The target is the DNA-directed RNA polymerase subunit alpha C-terminal domain-containing protein of Serratia fonticola.

Target sequence: MNIELNQEEATQIIELINQAWLDGFDNQELNSVFEKLKLALEQDSLKGDSLLVKIEHLGISTRTKNIFTSNGILTVGELINLGVIGALKLNNFGRGAQSEVTTALLKLGLTWPIRGGNNHG

Starting minibinder sequence: SPERERERAELSRRFTPMLRRLSELLDLVIAIKGGEAEERRSAAISAAISVAPEAQELLRLIRQ

In silico complex, binder last:
């Protein structure tokens, strides 16, 4: 079955979005790509069970895990609700940690939204 | 350098249409489901994937 957007196919688009955000691009076209990629991944296979995965089981550094756990973020679902912008407000969370988390979520078939679950308009 | 800044601005102007094209291809991926449309969906996915590396190379050049 080649009709689904698989993890390898999504990686290039996710990496593009993350690099553009890190370079300070914030335009309507980039946001449109992100929202549509999110919809396409949800349509093809994203399951709620991935949201229950504990932060401790992600393939991210102990330092990054500690940033989240010290702020009460313990599951992937809570991480998705935090969003990239929310995470960047945490002490000691920078672009390196952002890249780690984006990659780890991709391995679960998830995108890390720029804004948390309550800010999506 | 001033020449680099002009080059960066020009590359950024090319970046936005690539994002627009990618967004349009993802619209097709979202809209096309199942059945007789599987080949069209696969073609839209393949096209979207081929835009991404081109856009990423442009972004890399912008960063230099």
């Amino acid at each position: 079955m080649n009709i689904e957007l698989n993890q390898e196919e999504a990686t290039q688009i996710i990496e593009l979005i993350n690099q553009a955000w890190l370079d300070g691009f914030d335009n309507q076209e980039l946001n449109s790509v992100f929202e549509k990629l999110k919809l396409a991944l949800e349509q093809d296979s994203l399951k709620g069970d991935s949201l229950l995965v504990k932060i401790e089981h992600l393939g991210i550094s102990t330092r990054t895990k500690n940033i989240f756990t010290s702020n009460g973020i313990l599951t992937v679902g809570e991480l998705i609700n935090l969003g990239v912008i929310g995470a960047l407000k945490l002490n000691n969370f920078g672009r390196g940690a952002q890249s780690e988390v984006t990659t780890a979520l991709l391995k679960l078939g998830l995108t890390w939204p720029i804004r948390g679950g309550n800010n999506h308009g | 350098s001033p020449e680099r800044e002009r080059e960066r601005a020009e590359l950024s102007r090319r970046f936005t249409p690539m994002l627009r094209r990618l967004s349009e291809l993802l619209d097709l991926v979202i809209a096309i489901k199942g059945g007789e449309a599987e080949e069209r969906r696969s073609a839209a996915i393949s096209a979207a994937i081929s835009v991404a590396p081109e856009a990423q190379e442009l972004l890399r050049l912008i960063r230099q």

All structures and binding changes described here were predicted by a computational model, not measured.

The first variant carried p.Leu59Met in the binder's second helix, and predicted affinity fell. Leu59 had packed against the target's Gln19, Ala20 and Phe25. The model could not place the methionine variant reliably, so its contacts were unknown, but leucine's shape may have suited this patch better.

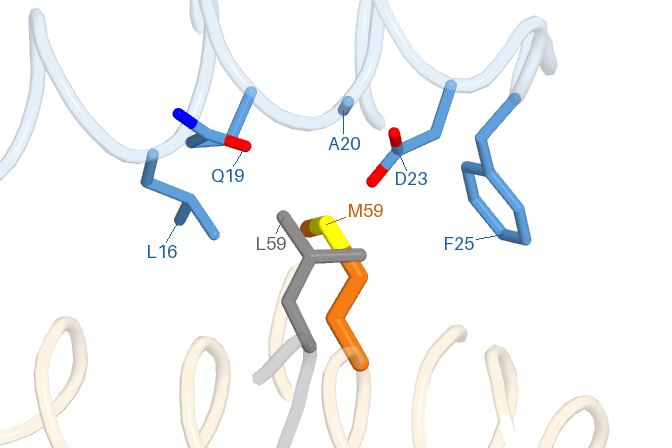
The p.Leu59Met site near target Gln19, Ala20 and Phe25, with the old side chain gray, the new one orange and target residues blue. Dashes in these pictures mark polar contacts in a single prediction; some don't hold up in repeat predictions, and the text doesn't count them.

In the first helix, p.Ile30Gln was predicted to diminish binding. Ile30 had rested against the target's Lys36, Leu39 and Ala40, and its backbone had hydrogen-bonded to target Gln43. The variant's position was uncertain. Since glutamine keeps the same backbone, the loss of a nonpolar side chain was the likelier cause.

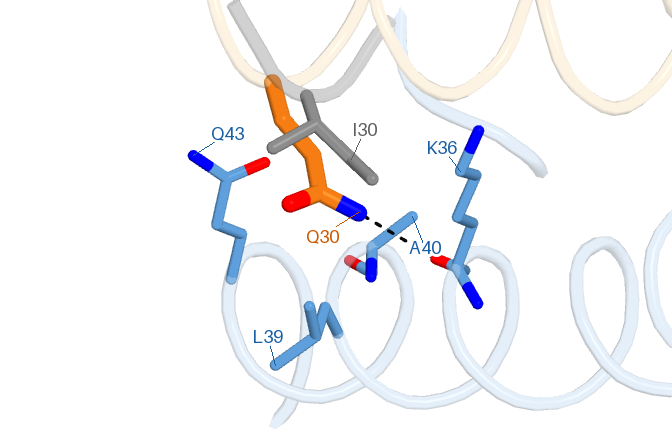
The p.Ile30Gln site with target Lys36, Leu39, Ala40 and Gln43.

With p.Leu26Tyr, one turn earlier in that helix, predicted affinity fell sharply. Leu26 had nestled among the target's Val33, Lys36 and Leu37. No dependable arrangement emerged with tyrosine, suggesting a site shaped closely around leucine.

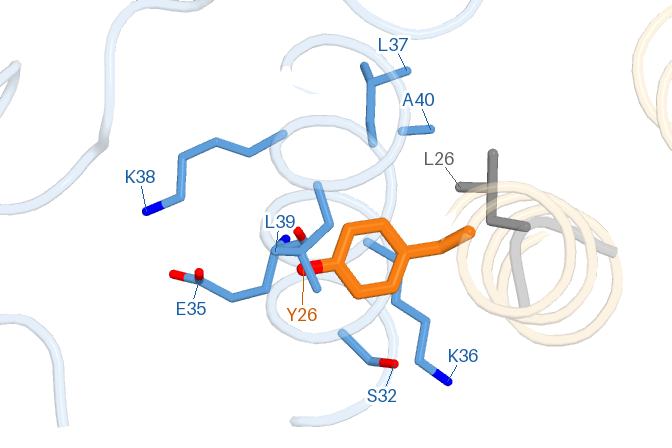
The p.Leu26Tyr variant overlaid on the parent complex, near target Lys36, Leu37 and Ala40.

The substitution p.Phe15Met was predicted to diminish binding greatly. From the first helix, Phe15 had contacted the target's Leu16, Ala20 and Phe25, and the variant could not be positioned with confidence. Methionine is also hydrophobic, but probably could not replace a broad, rigid ring against this nonpolar patch.

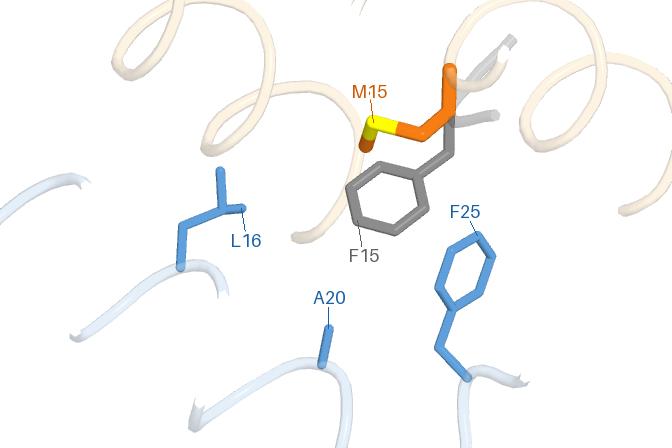
The p.Phe15Met site with target Leu16, Ala20 and Phe25.

Predicted affinity dropped steeply with p.Ile45Gln, in the second helix. Ile45 had packed against Leu5, in the loop at the target's N-terminus. The variant's binding mode was unresolved, though a polar side chain would plausibly be a poor partner for that leucine.

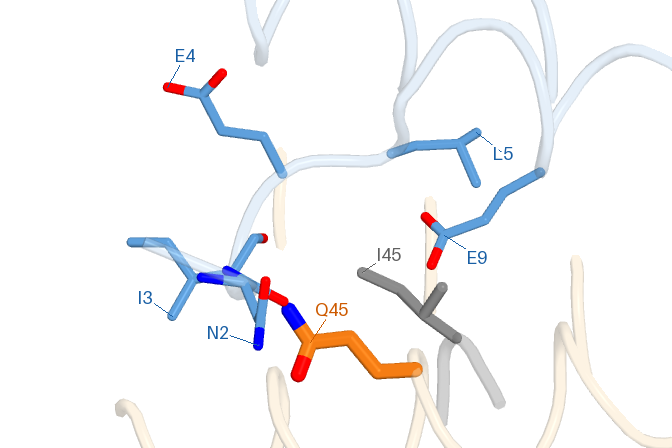
The p.Ile45Gln variant overlaid on the parent complex, near target Ile3, Glu4 and Leu5.

One turn further along, p.Ile49His brought a large fall in predicted affinity. Ile49 had lain against the target's Glu9, and the model found no convincing placement with histidine. Even a charged residue like glutamate has a nonpolar stem, which isoleucine may have covered better than a polar ring could.

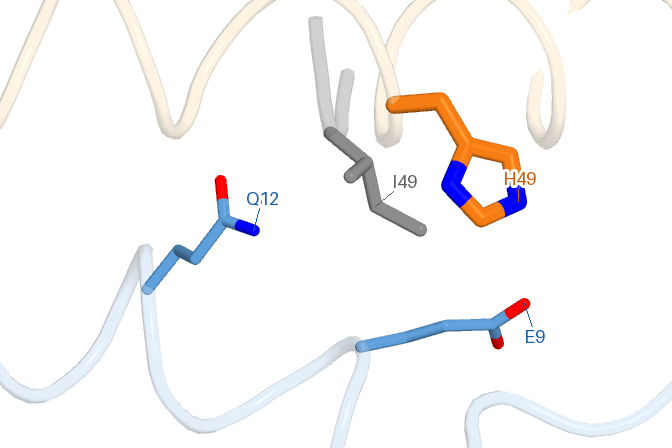
The p.Ile49His variant overlaid on the parent complex, near target Glu9 and Gln12.

Near the start of the second helix, p.Glu38Pro was predicted to boost binding. Glu38 had packed against the target's Ile3, whereas proline only grazed it. Binder Ile45 gained contact with that same isoleucine, while binder Arg41 lost its hydrogen bond to target Gln43. These exchanges did not clearly explain the gain. Proline often suits a helix's first turn and may have steadied it, and removing a negative charge may have helped near an acidic target. This variant became the parent sequence.

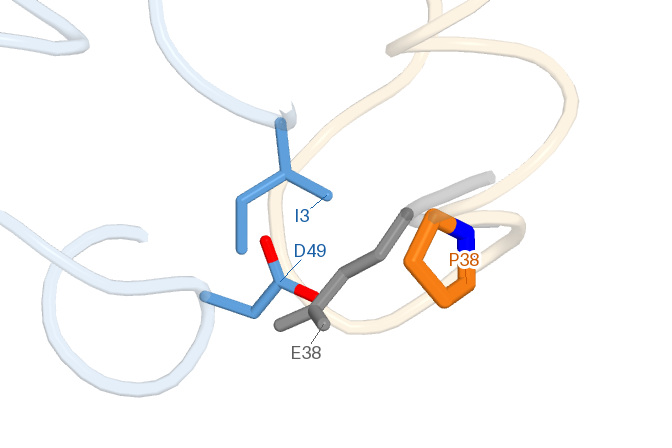
The p.Glu38Pro site with target Ile3 and Asp49, the old binder overlaid on the new complex.

On the new parent sequence, p.Leu26Ile made predicted affinity fall steeply. The model could no longer settle on a complex, where leucine had contacted the target's Val33, Lys36 and Leu37. Isoleucine matches leucine in size but branches closer to the backbone. Together with the tyrosine result, this suggested that shape mattered here as well as hydrophobicity.

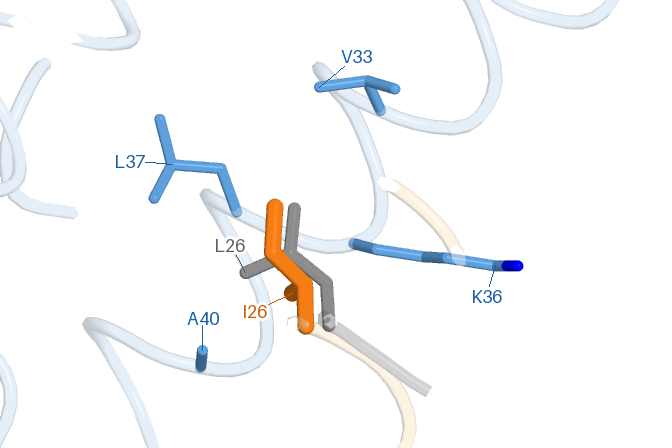
The p.Leu26Ile site with target Val33, Lys36, Leu37 and Ala40.

Predicted affinity rose sharply with p.Ser42Arg, in the second helix. Ser42 had touched the target's Met1 and hydrogen-bonded to the backbone of target Asn2. Arginine kept both interactions and added a hydrogen bond to the backbone of target Glu4 and a salt bridge to target Glu9. Its reach and positive charge probably tied the target's N-terminal loop and adjoining helix to the binder. This apparently outweighed the loss of packing between binder Ile45 and target Ile3, and between binder Ala52 and target Ile13. The substitution joined Pro38 in the parent sequence.

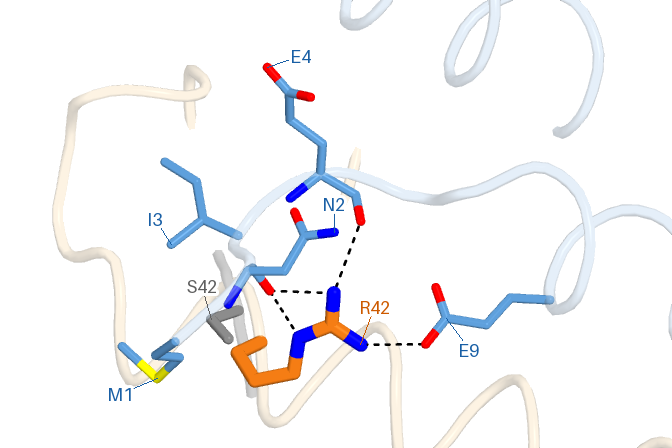
The p.Ser42Arg site with target Met1, Asn2, Glu4 and Glu9.

The substitution p.Ile45Asp was predicted to diminish binding severely. In the parent sequence, Ile45 had packed against the target's Glu4 and Leu5, but the variant gave no trustworthy complex. As with glutamine, lost hydrophobic contact was the likely problem, perhaps worsened by a negative charge near the target's glutamate.

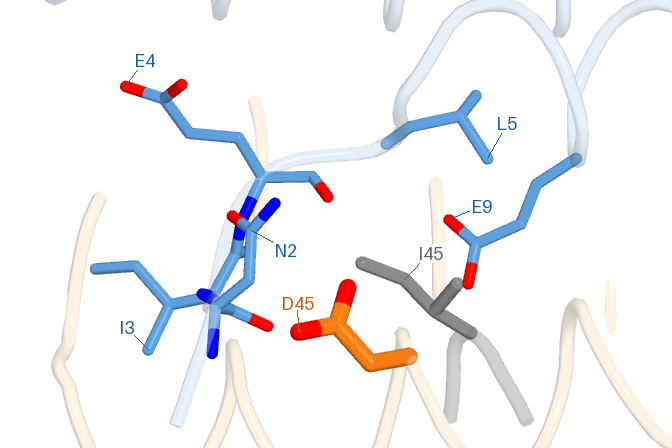
The p.Ile45Asp variant overlaid on the parent complex, near target Glu4, Leu5 and Glu9.

The next variant combined p.Met18Leu, p.Ile32Leu and p.Gln56Met, and predicted affinity rose. In the first helix, position 18 had no lasting contact with the target before or after, and position 32 lost a faint one with target Gln43. In the second helix, Met56 kept glutamine's packing against target Leu16 and also reached target Gln19, plausibly offering a better nonpolar surface.

Elsewhere, binder Lys33 gained packing against target Gln43 and a salt bridge to target Asp44, and binder Arg41 recovered its hydrogen bond to that glutamine. No single substitution could be credited, and all three entered the parent sequence.

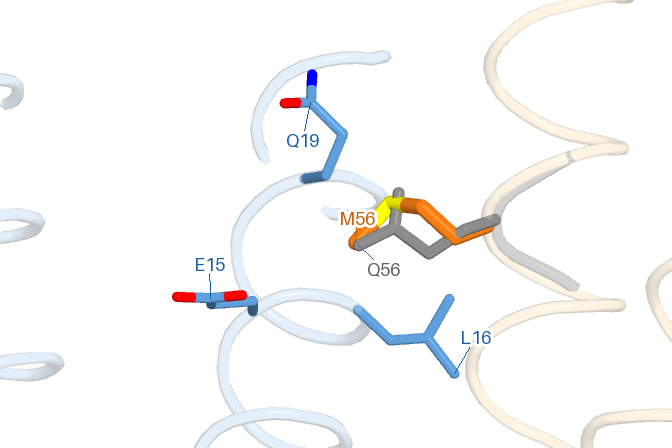
The p.Gln56Met site with target Glu15, Leu16 and Gln19.

A large drop in predicted affinity followed p.Leu59Tyr. Tyrosine kept leucine's contacts with the target's Gln19, Ala20 and Phe25, and added packing and a hydrogen bond with target Asp23. Binder Arg42 also gained contact with target Ile3. These additions did not explain the outcome, though the ring may have fitted poorly in a space suited to leucine.

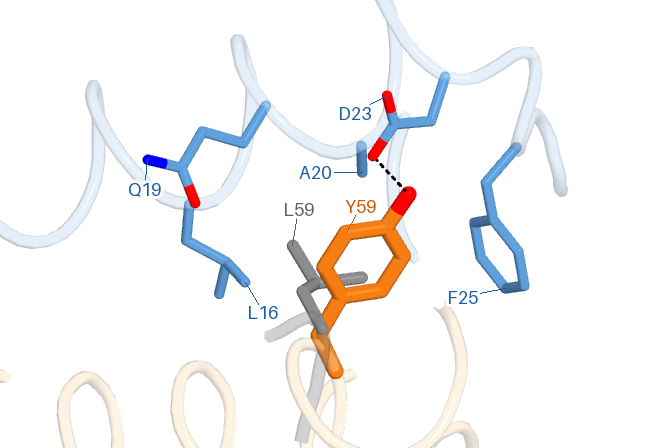
The p.Leu59Tyr site with target Gln19, Ala20, Asp23 and Phe25.

Together, p.Arg20Phe, p.Leu26Ser and p.Pro38Ile were predicted to diminish binding greatly. In the first helix, Arg20 had formed a salt bridge with the target's Glu29, and Leu26 had packed among target Val33, Lys36 and Leu37. Pro38 had by then come to rest against target Met1 and Ile3. The variant could not be placed reliably. Losing Leu26 was a reasonable suspect given the earlier results, but its effect could not be separated from the other two.

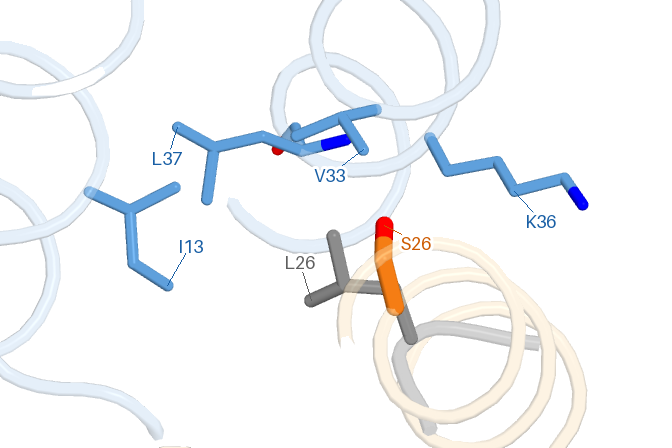
The p.Leu26Ser site overlaid on the parent complex, with target Ile13, Val33, Lys36 and Leu37.

With p.Glu39Lys, early in the second helix, predicted affinity was essentially unchanged. Both side chains packed against the target's Met1, suggesting that this contact was indifferent to the sign of the charge. The parent sequence kept Glu39.

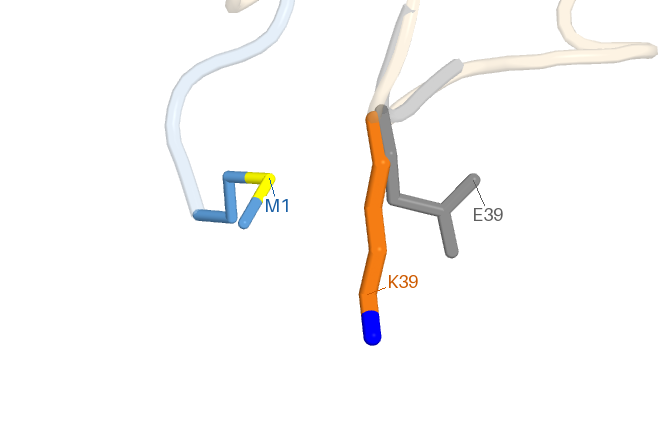
The p.Glu39Lys site with target Met1.

Predicted affinity fell when p.Arg20Lys, p.Val29Ala and p.Leu59Met were combined. Lys20 only brushed the target's Glu29, losing arginine's salt bridge despite having the same charge. Val29, in the first helix, had lightly touched target Ala40 and Gln43, and alanine retained only the latter contact. Met59 kept leucine's partners and added target Leu16.

Binder Arg42 gained contact with target Ile3, but binder Arg41 lost its hydrogen bond to that residue's backbone. Binder Phe15 and Leu26 also lost packing against target Ala20 and Val33, respectively. Met59 alone had been unfavorable earlier, but all three substitutions may have contributed here.

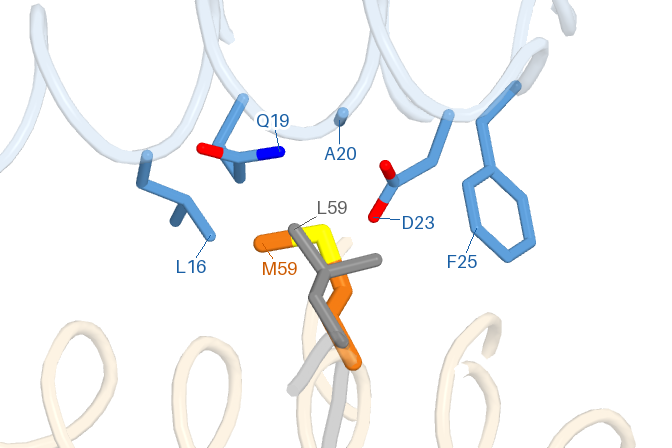
The p.Leu59Met site with target Leu16, Gln19, Ala20 and Phe25.

The substitution p.Leu59Ile was predicted to diminish binding. Isoleucine still packed against the target's Gln19 and Ala20 but no longer reached target Phe25. That loss may have mattered, yet methionine and tyrosine had been modelled touching this ring and also fared worse. Leucine's overall fit was the likelier common explanation.

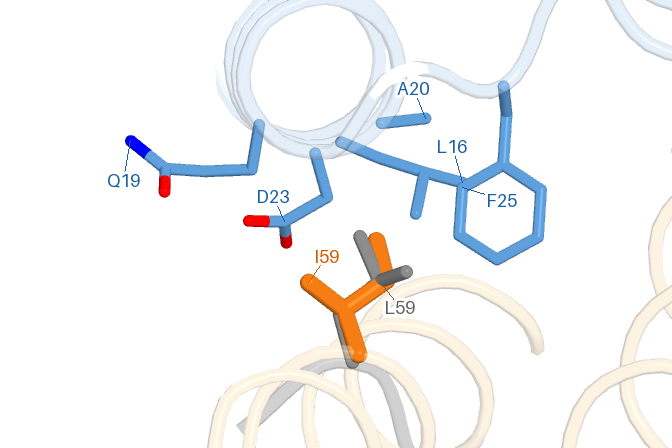
The p.Leu59Ile site with target Gln19, Ala20 and Phe25.

The best design carried p.Met18Leu, p.Ile32Leu, p.Glu38Pro, p.Ser42Arg and p.Gln56Met. Its interface was modelled with confidence, and its predicted affinity was far above that of the starting design.

Final sequence: SPERERERAELSRRFTPLLRRLSELLDLVIALKGGEAPERRRAAISAAISVAPEAMELLRLIRQ

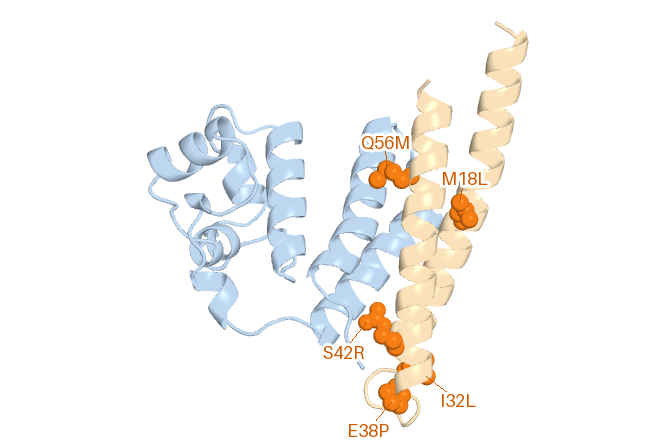
The final complex, with the target pale blue, the binder pale orange and side chains that differ from the start shown as orange spheres.

The predictions favored two binder helices presenting closely fitted hydrophobic side chains. These included Phe15 and Leu59 at the target's Ala20 and Phe25, Leu26 at target Val33 and Leu37, and Ile30 at target Leu39 and Ala40. Ile45 covered target Leu5, and Ile49 lay against target Glu9 and Ile13.

Around this core, the predictions favored positive side chains that could reach the target's acidic residues, most clearly Arg42 at target Glu9 and the nearby loop backbone. The modelled complex also paired binder Arg20 with target Glu29, binder Lys33 and Arg41 with target Asp44, and binder Arg63 with target Asp23, though none was tested alone. Proline was favored over glutamate at binder position 38, and Met56 was supported only alongside Leu18 and Leu32.

The predictions argued against polar replacements at binder positions 30, 45 and 49, tyrosine at 26 or 59, and even conservative hydrophobic swaps at 15, 26 and 59.